# Fitting a minibinder to the helices and loops of a Pandoraea membrane protein

When charged and oily side chains lie close together on a protein surface, a binder has to cover the oily ones without stranding the charges away from water. A membrane protein from Pandoraea, possibly represented here by just one domain, posed that problem at a site built from helices and loops.

The target sequence: MEPECEKYVNPTPVAAATSAPVKRITLDASLLFGFNQFALSDLRPEGRAKLDSIAASLGDNVAHGERIKVAGYTDRIGSQAYNQQLSLHRAQTVRDYFASRGIDAHRIDAVGMGSANPVSSECPDGRSTAAVQCLAVDRRVTIETVPVVASQPH

The starting 65-residue minibinder: QFSDEEYSLLENLIDQYIYAKKNGIKSGTIKLLNTGKTFTVEEFEKILEKRGPDIEEALKVVFKQ

All complexes were modeled, so every binding outcome is a prediction and none is a measurement. A script chose the swaps, and each variant was compared with the parent sequence, the best design up to that point.

## The first helix at target Y82

Binder S8, on the first helix, rested against target Y82. With S8E, computed binding went down, and the model could not place the binder reliably. Glutamate is longer than serine and carries a charge, and either property may have been awkward beside the aromatic ring.

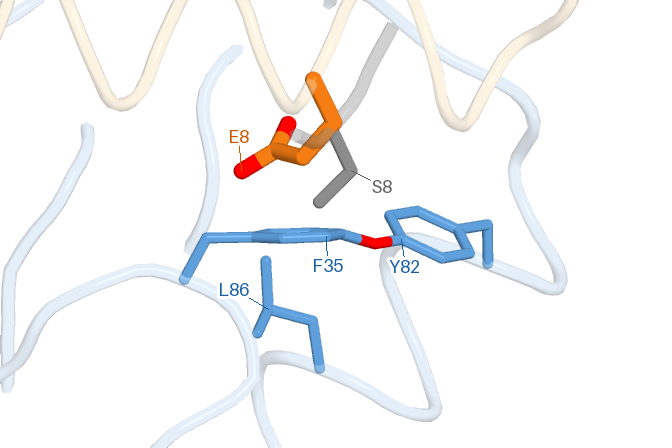
Binder swap S8E near target F35, Y82 and L86, with the old side chain gray, the new one orange and target residues blue. The close-ups each come from a single predicted structure, whose polar contacts are dashed; a bond that most other predictions lack is treated as absent in the text.

One turn earlier, binder E5 only grazed target Y82. The swap E5D kept the charge and shortened the side chain. It was strongly disfavored by the calculation and left the binding geometry uncertain. So faint a contact did not explain the loss, though aspartate's weaker tendency to form helices may have contributed.

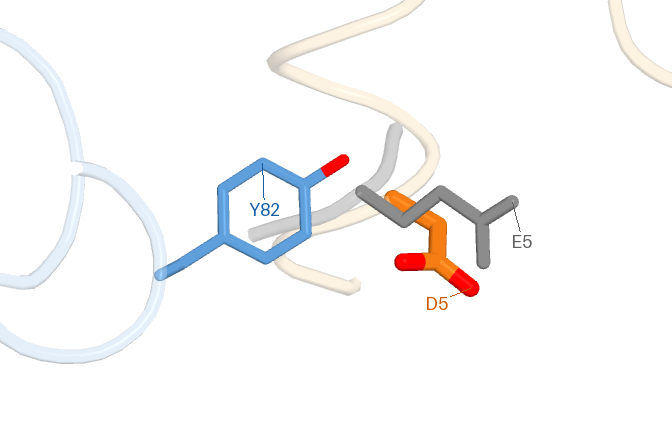
E5D, overlaid on the parent's pose, beside target Y82.

## Along the first helix, from target S79 to Q133

I14R put arginine in place of a binder isoleucine that lay against target T129, V132 and Q133. This was predicted to impair binding severely, and no dependable complex emerged. A compact hydrophobic group had probably suited this helical patch better than a long, charged one.

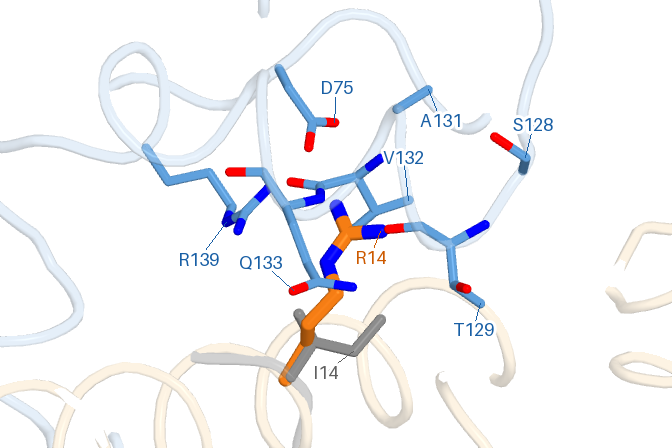
I14R, overlaid on the parent's pose, with target T129, V132, Q133 and R139.

E11R and N12K came together. Binder E11 touched target I77 and V132 while sitting near the like charge of D75, and binder N12 brushed target F33 and Q37. The pair underperformed badly in silico, without settling into a credible pose. Removing the acid might have eased repulsion, but the swaps also brought long, positive side chains toward a surface bearing target R139. Neither could be blamed individually.

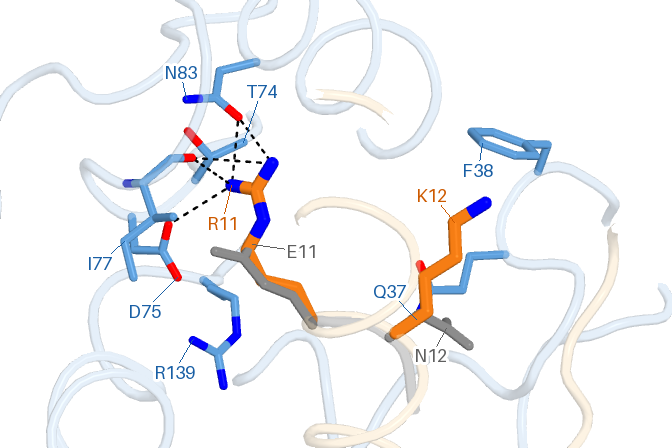
E11R and N12K near target Q37, D75, I77 and R139.

Another variant combined Y7G with I18H. Binder Y7 lay along target R127 and hydrogen-bonded to it, while binder I18 contacted target Q133. Computed binding fell sharply, and the binder's placement became unclear. Glycine removed the ring and could have loosened the helix, although histidine's share of the loss was unknown.

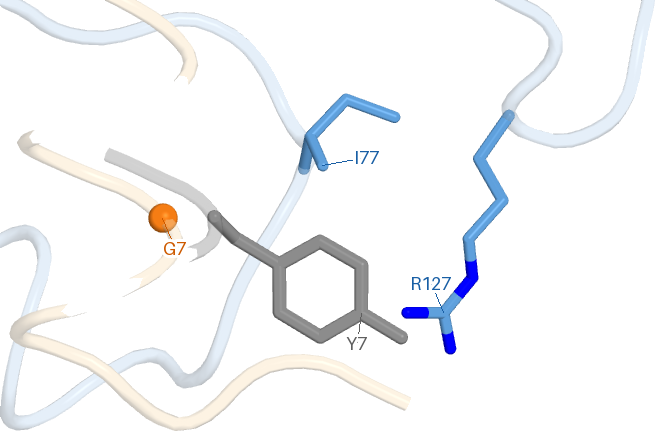
Y7G, overlaid on the parent's pose, with target I77 and R127.

D4Q and D15W each replaced a binder aspartate. D4 hydrogen-bonded to the backbone and side chain of target S79 and touched Y82, while D15 met target S30 and formed a salt bridge with R139. Together the swaps were expected to hurt greatly, and no trustworthy arrangement was found. Tryptophan could not replace the salt bridge, and glutamine changed both reach and charge, so either might have been responsible.

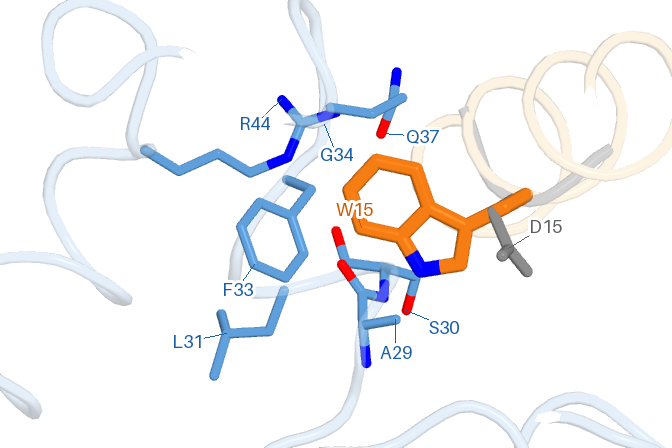
D15W, overlaid on the parent's pose, near target S30, L31, Q37 and R44.

D4E, made alone, lengthened the binder acid that held target S79. The calculation disfavored it heavily and produced no reliable docking. Negative charge was evidently not enough: the hydrogen bonds probably depended on aspartate's short reach.

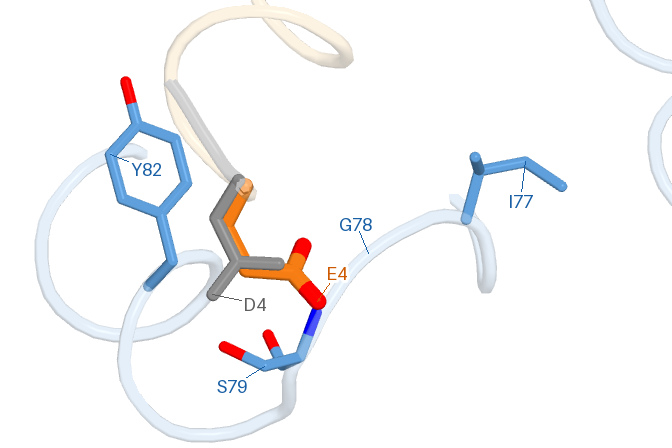
D4E, overlaid on the parent's pose, with target G78, S79 and Y82.

I14L exchanged the binder isoleucine on target T129, V132 and Q133 for its isomer. Computed binding went down, with the pose again in doubt. Leucine is similarly oily but branches farther from the backbone, suggesting that this patch was sensitive to shape as well as polarity.

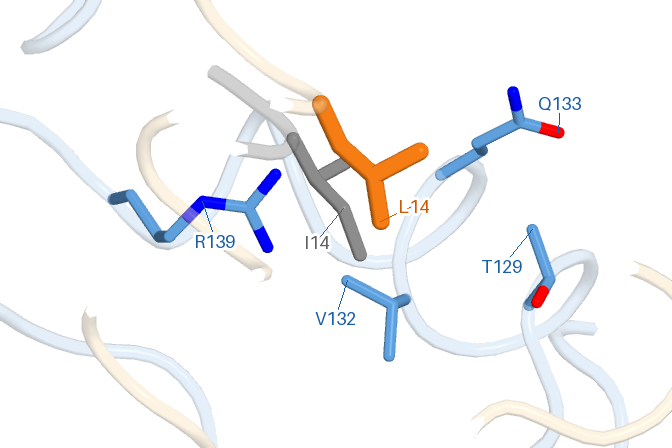
I14L among target T129, V132, Q133 and R139.

## The target's R127 to T129 stretch

Y7R replaced the binder tyrosine on target R127, while L48I altered a leucine in the binder's second helix that leaned on target T129. The variant was predicted to impair binding substantially, and its orientation could not be established. Arginine facing arginine may have been repulsive, but the reshaped side chain at 48 could also have mattered.

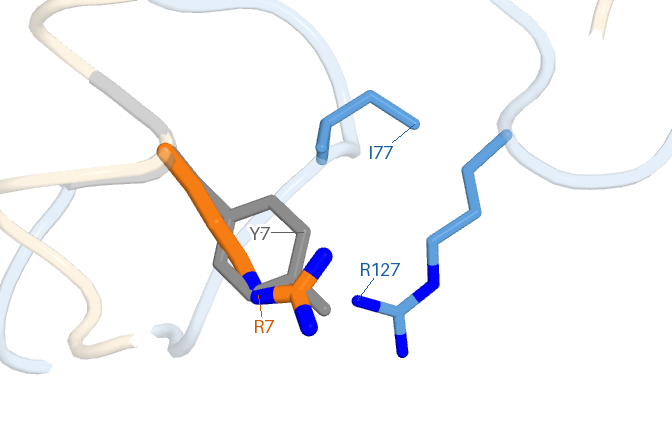
Y7R, overlaid on the parent's pose, beside target I77 and R127.

## The ends and edge of the first helix

D4A trimmed the binder's hydrogen-bonding partner for target S79 to a methyl group. It underperformed by a wide margin in silico and yielded no convincing complex. Alanine's side chain cannot accept hydrogen bonds, so this result and D4E together suggested a need for both aspartate's polar group and its length.

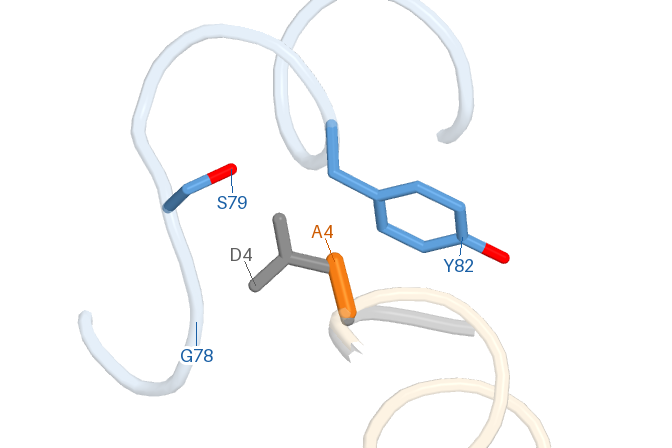
D4A, overlaid on the parent's pose, near target G78, S79 and Y82.

Toward the other end of the helix, I18K changed the binder residue resting on target Q133. Computed binding dropped steeply, and the model gave no firm placement. Both substitutions tried here had made the position more polar, so a hydrophobic side chain may have helped the interface or the binder's own fold.

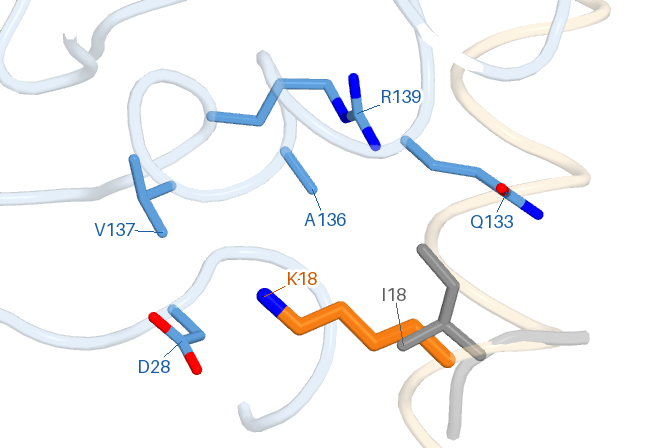
I18K with target Q133, A136, V137 and R139.

E5F installed an aromatic ring where binder E5 had skimmed target Y82. Predicted binding was essentially unchanged, and the swap was not kept. The new phenylalanine did pack against Y82, while binder S8 gained a hydrogen bond to that tyrosine and binder K31 reached target F35. Extra contacts did not necessarily add up to a better design.

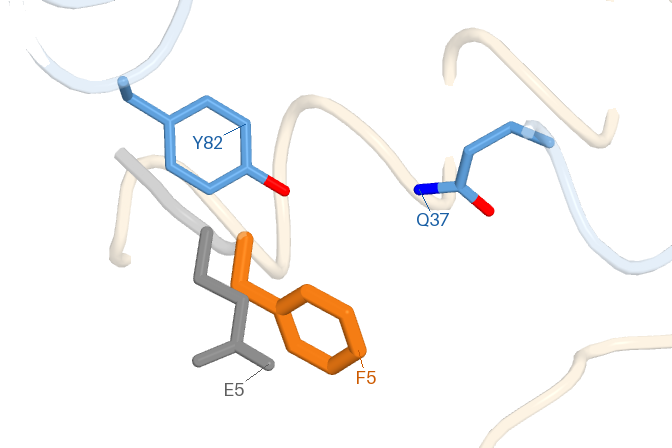
E5F near target Q37 and Y82.

N12V made a binder position hydrophobic where it had lightly touched target F33 and Q37. The swap was expected to hurt considerably, and the complex was poorly defined. Those slight contacts offered little explanation, though valine lacks asparagine's hydrogen-bonding amide.

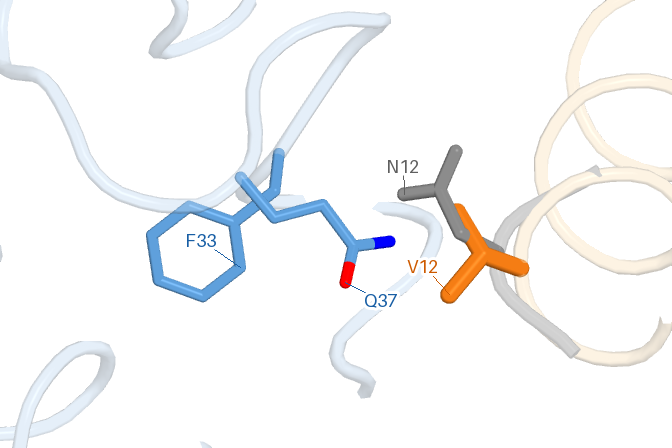
N12V beside target F33 and Q37.

## Around target D75 and F35

E11T was paired with L33A. Binder E11 sat against target I77 and V132, close to the negative D75, and binder L33 reached from a loop to target Q37. Computed binding rose sharply, and this variant became the parent sequence, carrying both swaps forward.

The new T11 packed against target V132 and R139, while A33 just grazed target F35. Elsewhere, the backbone of binder S8 hydrogen-bonded to target Q37, binder K31 met target F35, and binder I55 met target T129. Binder I18 lost its contact with target Q133. A small, neutral threonine plausibly relieved repulsion from D75 without arginine's bulk, and alanine may have let the loop settle differently. Neither swap was tested alone, so the credit belonged to the pair.

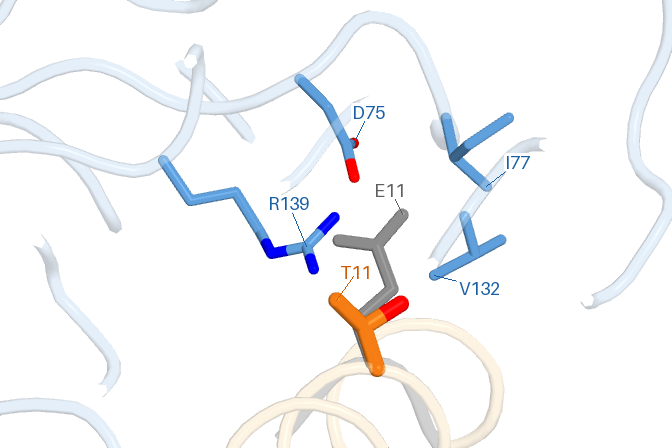
E11T among target D75, I77, V132 and R139.

## The binder loop at target T129

P53G replaced a proline in a binder loop that made only glancing contact with target S128. It was predicted to improve binding and joined E11T and L33A in the parent sequence.

The backbone of G53 now hydrogen-bonded to both the backbone and side chain of target T129. Binder G52 gave up its backbone-to-backbone bond with T129, and binder E56 lost a salt bridge to target R127. Glycine offers flexibility and a backbone NH that proline lacks, which probably let the loop meet T129 more comfortably.

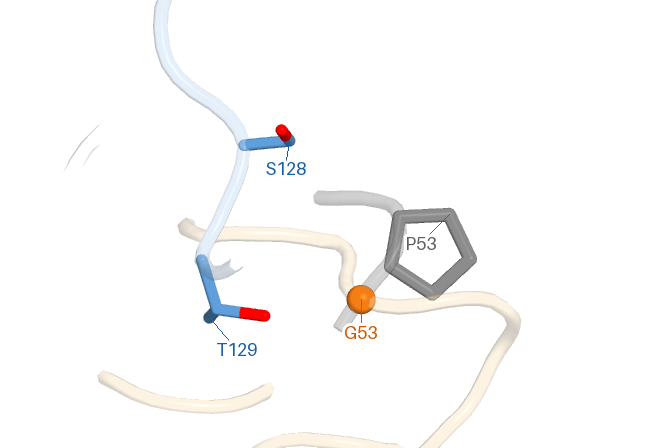
P53G beside target S128 and T129.

## Between target Q37 and Y82

S8E was tried on this updated parent, where binder S8 still touched target Y82 and also hydrogen-bonded to target Q37 through its backbone and side chain. This time the calculation disfavored it strongly, leaving no reliable pose. As before, glutamate may have been too large or too charged, and now it also replaced a hydroxyl engaged with Q37.

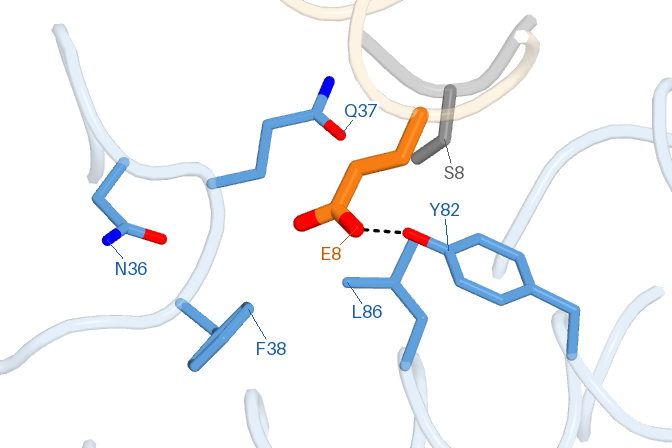
S8E near target Q37, F38, Y82 and L86.

E5K and S8E together changed the binder's marginal contact with target Y82 and the serine between target Y82 and Q37. Computed binding went far down, with no clear binding arrangement. Lysine could in principle pair with glutamate one helical turn away, but it provided no rescue. Since S8E alone had already caused a large predicted loss, lysine's own effect remained unknown.

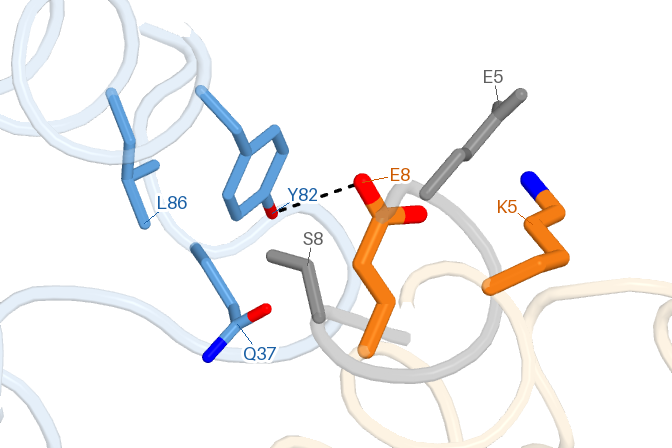
S8E and E5K with target Q37, Y82 and L86.

## What the target asks of a binder

The best design carried E11T, L33A and P53G. It had a confidently modeled interface and far outperformed the starting design in silico.

Its sequence: QFSDEEYSLLTNLIDQYIYAKKNGIKSGTIKLANTGKTFTVEEFEKILEKRGGDIEEALKVVFKQ

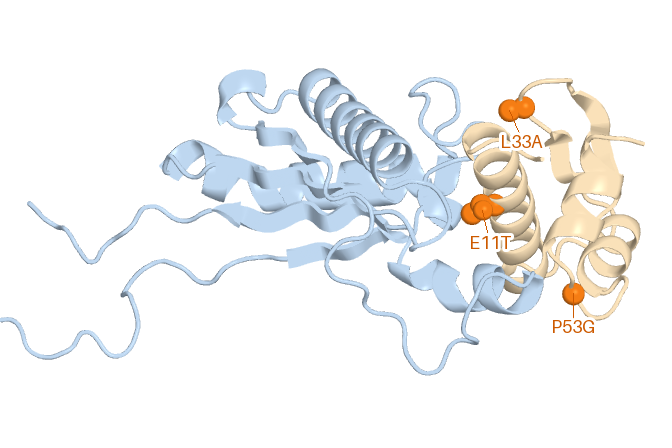
The complete final complex, with the target pale blue, the binder pale orange and side chains that differ from the start as orange spheres.

The predictions favored a closely fitted first helix. Binder position 4 called for aspartate against target S79, position 8 for a small serine between target Q37 and Y82, and position 14 for isoleucine on target V132 and Q133. Binder N12, which ended up hydrogen-bonded to the backbone of target G34, and I18 were also best left alone. Binder Y7 on target R127 and D15 paired with target R139 looked worth keeping, although they were changed only in double swaps. Binder Y19 extended the interface to target L31, R44 and E46 but was never varied.

The calculations also favored small, neutral threonine at binder position 11 together with alanine at 33, near target F35. At target T129, they preferred glycine at binder position 53, offering its backbone for hydrogen bonds, with binder L48 and I55 packed alongside.

The changes to avoid, by these predictions, were glutamate at binder position 8, positive charge at 14 or 18, valine at 12, and a longer or nonpolar side chain at 4. Even the conservative swaps D4E, E5D and I14L lowered computed binding, suggesting that length and shape mattered here as well as chemical class.